Q: What chemical problem does this site pose?

A: The target, a VapC family toxin of a type II toxin-antitoxin system from Phenylobacterium sp., presents hydrophobic side chains mixed with polar groups and exposed backbone. A binder has to cover the former without stranding the latter away from water. All structures and binding effects here are computed, with no experimental measurement behind them.

Q: The target sequence is: MDLLLDTHVLVWFAAGDRRLGPDFLSLLPDPGTRLFVSAVTAHEYVDLLMRGRFGQGVDLDQLRDVMGFHLLDFPAECRAVVQTLPDIHRDPVDRMLLAHAITLDLPLATADATLARYPVRIVW

The starting minibinder is: SMSQPEKAIKTIKELIEKYDLSKEVRDEAIKRLEDYESRKGDKNIMELLEIFQKLVKAIIEQNQ

Backbone model:
Amino acid sequence: MDLLLDTHVLVWFAAGDRRLGPDFLSLLPDPGTRLFVSAVTAHEYVDLLMRGRFGQGVDLDQLRDVMGFHLLDFPAECRAVVQTLPDIHRDPVDRMLLAHAITLDLPLATADATLARYPVRIVW
Amino acid sequence: SMSQPEKAIKTIKELIEKYDLSKEVRDEAIKRLEDYESRKGDKNIMELLEIFQKLVKAIIEQNQ
């Protein structure tokens, strides 16, 4: 299964946080699982590191090498998809990530069940 | 080219070297990594992920 990850998944995975969803965790040992991280998510993770306690912990490249995720550029065509999203969720980062997931037809790994109101599969 | 387990092992070793962790944390991580590397046959990537997560948790707690 191919999965697009949100920022909290990266943060919680790094710390072994018990808030990680059981369906997400069950996919990690499966060799058929492919994990993807949008440039939008990568940017948000780095920003959190620079502002918080993770700035002295694990950089994104170390996390990628351990988790095996693939970094994705954010496609310019997603700008049009963002404009089509209902005004349910206003966070610009979440809206960009939703647009990325829709454009690539990828399920999204996130604890935020409200994102299921968009045409995106949620795995948690 | 390195596989995911090989990259994870390399990253774990780098964390052990970079941070001045307690002897207990360092010795446990080294022991678990040696146990993983010494086994032949099927190995589960989750073992490496758990070693990594415990190291990162200790690093974060050290900085608090």

Each mutant is compared with the incumbent, the best design so far. What about methionine in place of the binder's Ala8, with tryptophan in place of Ile60?

A: Ala8 rests on target Val66, while Ile60 grazes Ala15 and Phe54. The mutant is far less likely to bind, by the model. Met8 keeps Val66 and Trp60 hydrogen-bonds to the Gly55 backbone, but the binder shifts, losing contacts with Leu28 and Gly68. Added bulk at either position may be responsible.

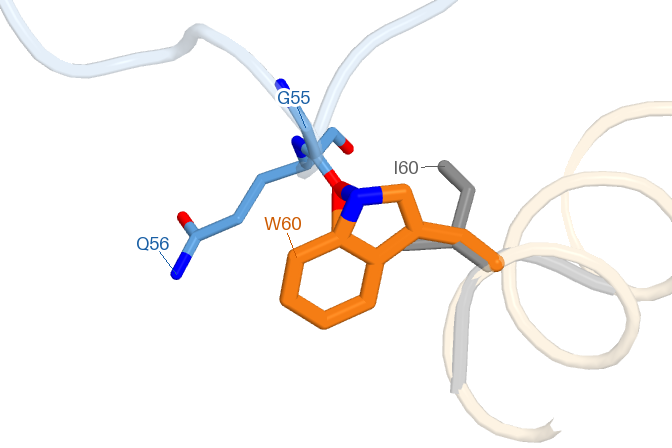
Tryptophan in place of Ile60 near target Gly55 and Gln56, with the old side chain gray, the new one orange and the target's residues blue. Here and below, any dashes link polar atoms that lie close in one sampled model; the text follows the consensus of the predictions, so the two can differ.

Q: Aspartate in place of the binder's Phe52?

A: Phe52 lies against target Phe13, Val58, Leu63 and Val66. The substitution is predicted to be severely damaging. No reliable binding arrangement emerges, probably because a small charged group cannot replace a ring in this hydrophobic cluster.

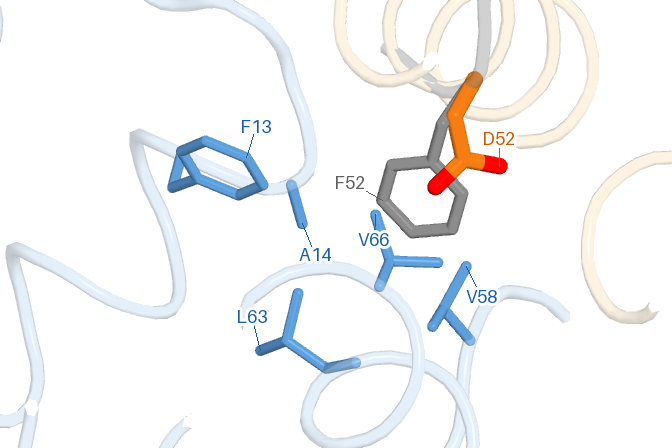
Aspartate in place of Phe52, overlaid on the earlier pose near target Phe13, Val58, Leu63 and Val66.

Q: Phenylalanine in place of the binder's Leu21?

A: This loop residue has no consistent target contact. The mutant is a much poorer predicted binder. Phe21 makes none either, yet the binder repositions, its Gln4 trading hydrogen bonds with target Val66 and Met67 for one with Leu28. The ring may disturb the binder's own packing.

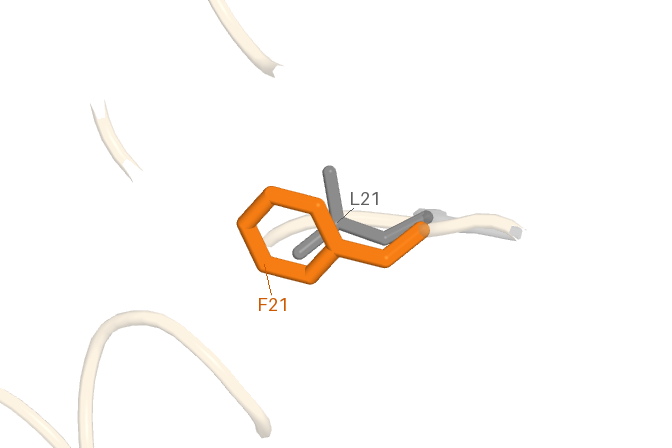
Phenylalanine in place of Leu21, with no target residue near enough to draw.

Q: Lysine in place of the binder's Leu49, and phenylalanine in place of Asn63?

A: Leu49 touches target Phe13, Leu28 and Val66, and Asn63 hydrogen-bonds to Gln56. The pair is predicted to be advantageous and becomes the incumbent. Lys49 keeps Phe13 and Val66, presumably through its hydrocarbon stem, Phe63 leans on Gln56, and the binder's Phe52 gains Ala14. Neither substitution can be credited alone.

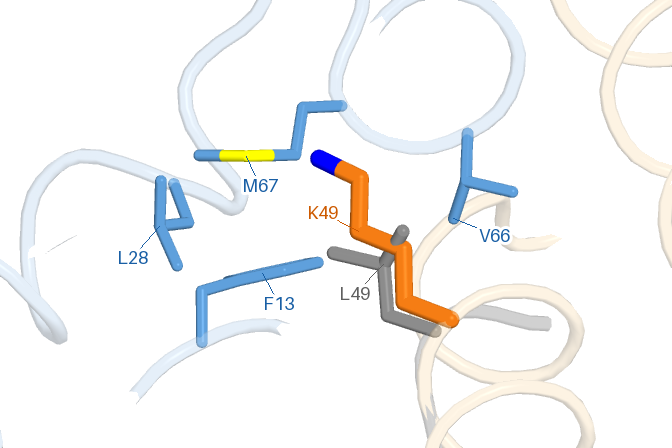
Lysine in place of Leu49 beside target Phe13, Leu28, Val66 and Met67.

Q: Glutamate in place of the binder's Val56?

A: Val56 nestles against target Ala14, Ala15 and Val58. By the model, this mutant is much less likely to bind. It has no dependable placement, plausibly because these nonpolar neighbors cannot compensate a buried charge.

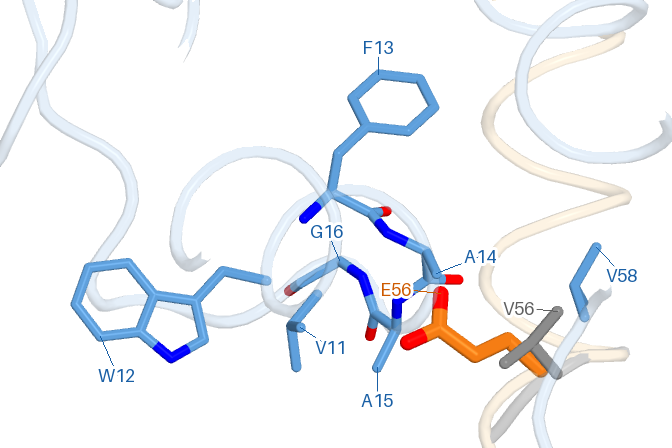
Glutamate in place of Val56, overlaid on the earlier pose near target Ala14, Ala15 and Val58.

Q: Arginine in place of the binder's Lys7, and aspartate in place of Phe63?

A: Lys7 touches target Asp65, and Phe63 touches Gln56. The pair is predicted to be tolerated, with no clear gain, so the incumbent stays. Arg7 forms a salt bridge with Asp65, and Asp63 still meets Gln56. Exposed salt bridges often add little, though the two effects could also cancel.

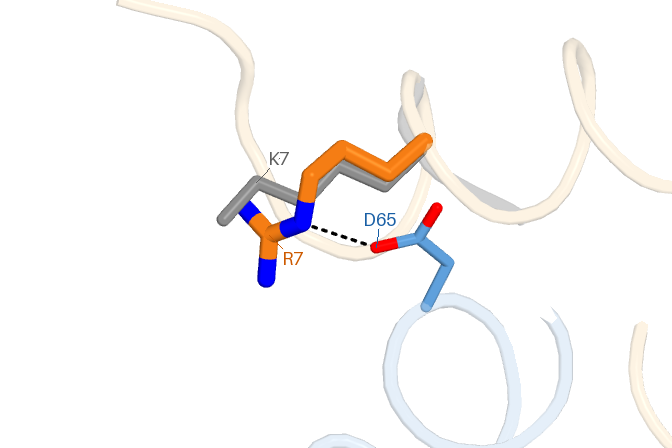
Arginine in place of Lys7 beside target Asp65.

Q: Serine in place of the binder's Phe52?

A: The ring now contacts target Phe13, Ala14, Val58, Leu63 and Val66. Serine gives a far poorer predicted binder, with no trustworthy pose. It is uncharged, so losing the ring's hydrophobic surface seems harmful in itself.

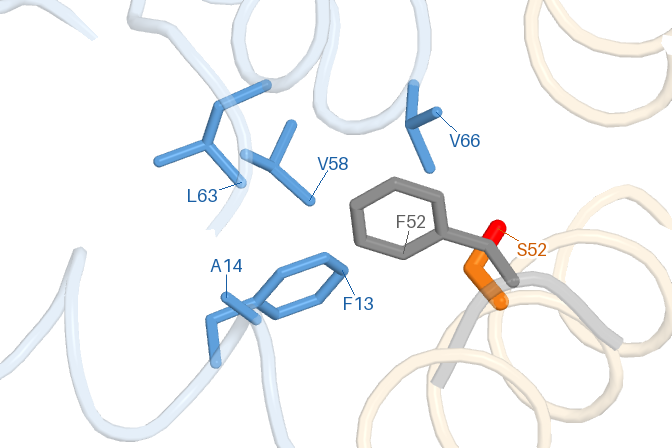
Serine in place of Phe52, overlaid on the earlier pose near target Phe13, Val58, Leu63 and Val66.

Q: Methionine in place of the binder's Phe52?

A: It replaces the ring among the same neighbors, and is predicted to be severely damaging. Again the complex is uncertain. Methionine is hydrophobic but flexible, which suggests that the cluster needs a broad, rigid shape.

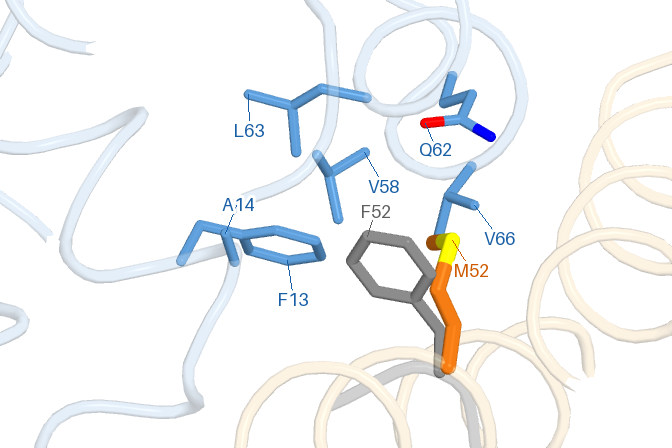
Methionine in place of Phe52, overlaid on the earlier pose near target Phe13, Val58, Leu63 and Val66.

Q: Phenylalanine in place of the binder's Lys49?

A: Lys49 lies on target Phe13 and Val66. The mutant is a better predicted binder and takes over as incumbent, retaining Phe63. Phe49 keeps both contacts and adds Leu28 and Met67, while the binder's Gln4 regains its hydrogen bond to the Met67 backbone. The ring probably covers this greasy patch more fully, without bringing a charge.

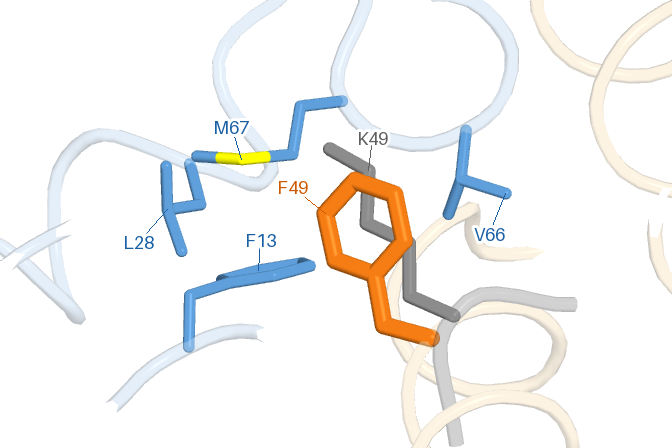
Phenylalanine in place of Lys49 beside target Phe13, Leu28, Val66 and Met67.

Q: Isoleucine in place of the binder's Lys7, and leucine in place of Phe63?

A: Lys7 touches target Asp65, while Phe63 now lacks a lasting contact. This mutant is less likely to bind, by the model. Ile7 still meets Asp65 and the binder's Leu63 finds no regular partner, while contacts with target Ala14 and Ala15 are lost elsewhere. Removing the positive charge beside Asp65 may matter, but that effect is not isolated.

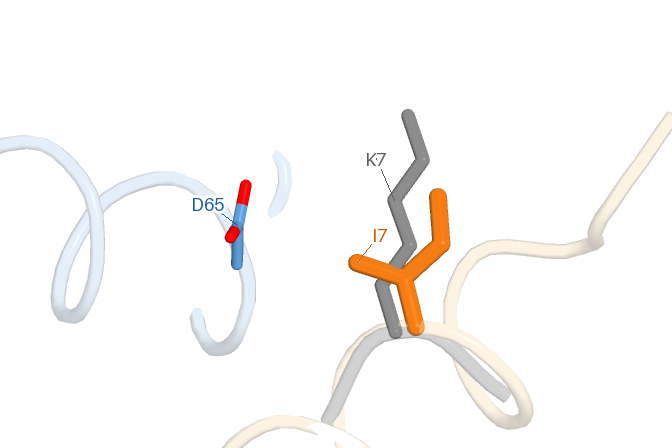
Isoleucine in place of Lys7 beside target Asp65.

Q: Leucine in place of the binder's Met46, and proline in place of Lys57?

A: Met46 sits on target Leu28 and Pro29, and Lys57 brushes Ala15 and Gly16. The pair is predicted to be damaging. Leu46 preserves both contacts, and Pro57 just reaches Ala15. Proline lacks the backbone NH a helix needs and may distort the binder's third helix, though leucine could contribute.

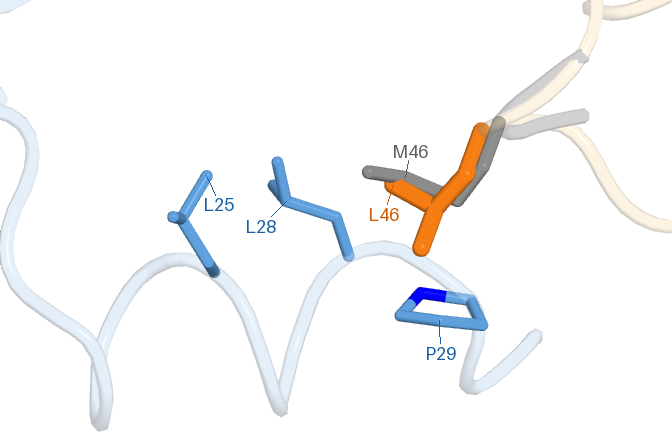
Leucine in place of Met46 near target Leu25, Leu28 and Pro29.

Q: Leucine in place of the binder's Gln53?

A: Gln53 hydrogen-bonds to the target's Phe13 backbone and touches Ala15 and Gly16. The result is a poorer predicted binder. Leu53 contacts Phe13, Gly16 and Arg18, but its side chain cannot make that bond, the likely cost.

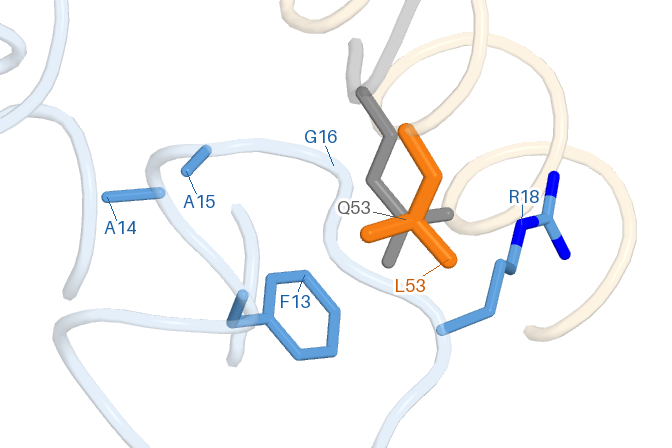
Leucine in place of Gln53 near target Phe13, Gly16 and Arg18.

Q: Valine in place of the binder's Tyr19, and methionine in place of Gln53?

A: Tyr19 skims target Gly57, and Gln53 supplies the bond to Phe13. By the model, the mutant is less likely to bind. Val19 has no stable contact, and Met53 touches Phe13 and Gly16, while the binder's Glu50 gains a salt bridge with Arg18. The missing hydrogen bond may again explain the decline, though valine could share responsibility.

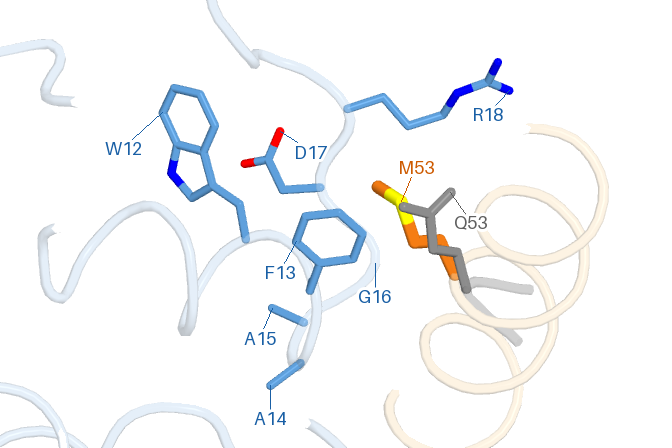
Methionine in place of Gln53 near target Phe13, Gly16 and Arg18.

Q: Isoleucine in place of the binder's Gln53?

A: This removes the same amide from beside target Phe13, Ala15 and Gly16, and is predicted to be severely damaging. Ile53 touches Phe13 and Gly16 without the bond, and, as in the other position 53 mutants, the binder's Phe52 loses Ala14. The contacts do not explain why isoleucine costs more.

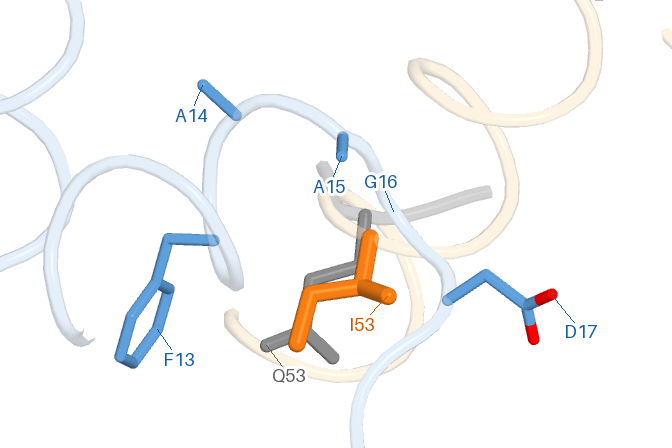
Isoleucine in place of Gln53 near target Phe13 and Gly16.

Q: Aspartate in place of the binder's Ile60?

A: Ile60 only lightly meets target Ala15 and Gln56. The substitution is predicted to be tolerated, leaving the incumbent in place. Asp60 touches Gly55 and hydrogen-bonds to the backbone of Gln56 and Gly57. These bonds may merely replace ones made with water.

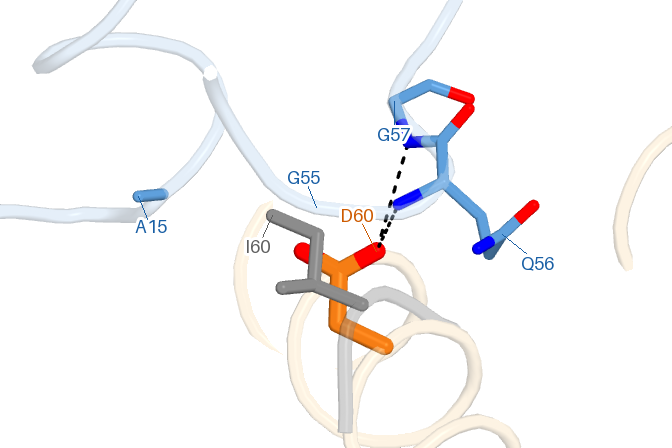
Aspartate in place of Ile60 near target Gly55, Gln56 and Gly57.

Q: Leucine in place of both the binder's Phe49 and Phe52?

A: Together the rings cover target Phe13, Ala14, Leu28, Val58, Leu63, Val66 and Met67. The mutant is a far poorer predicted binder, without a credible pose. The starting design adopts a pose with Leu49, so position 52 is the stronger suspect.

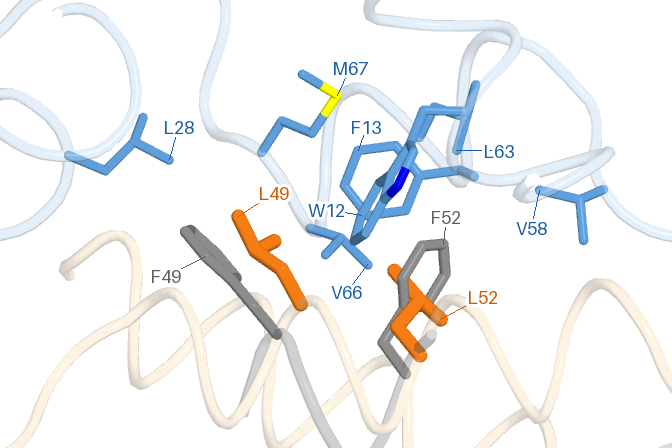
Leucines in place of Phe49 and Phe52, overlaid on the earlier pose near target Phe13, Leu28, Val58 and Val66.

Q: Which design is best overall?

A: The incumbent with phenylalanine in place of the original Leu49 and Asn63. It is a far better predicted binder than the start, with a confidently modelled interface.

Its sequence is: SMSQPEKAIKTIKELIEKYDLSKEVRDEAIKRLEDYESRKGDKNIMELFEIFQKLVKAIIEQFQ

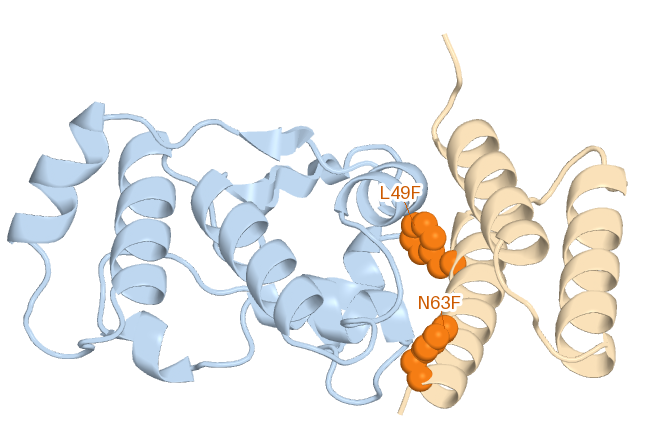
The final complex, with the target pale blue, the binder pale orange and side chains that differ from the start as orange spheres.

Q: What does this target want from a binder?

A: The predictions favor aromatic rings at binder positions 49 and 52, over the hydrophobic patch around target Phe13 and Val66. Beside them they favor a small nonpolar residue at 56, against Ala14 and Val58, and glutamine at 53, bonding to the Phe13 backbone.

The binder's Gln4, Ala8, Thr11 and Met46 complete the modelled interface, though none is tested alone. A positive residue at 7 seems suited to target Asp65. Position 60 accepts aspartate, and Phe63 has no demonstrated role of its own.

The predictions disfavor losing the ring at 52, an acid at 56, hydrophobic replacements at 53 and a ring at 21. Proline at 57 and extra bulk at 8 or 60 are also suspect, though seen only in paired substitutions.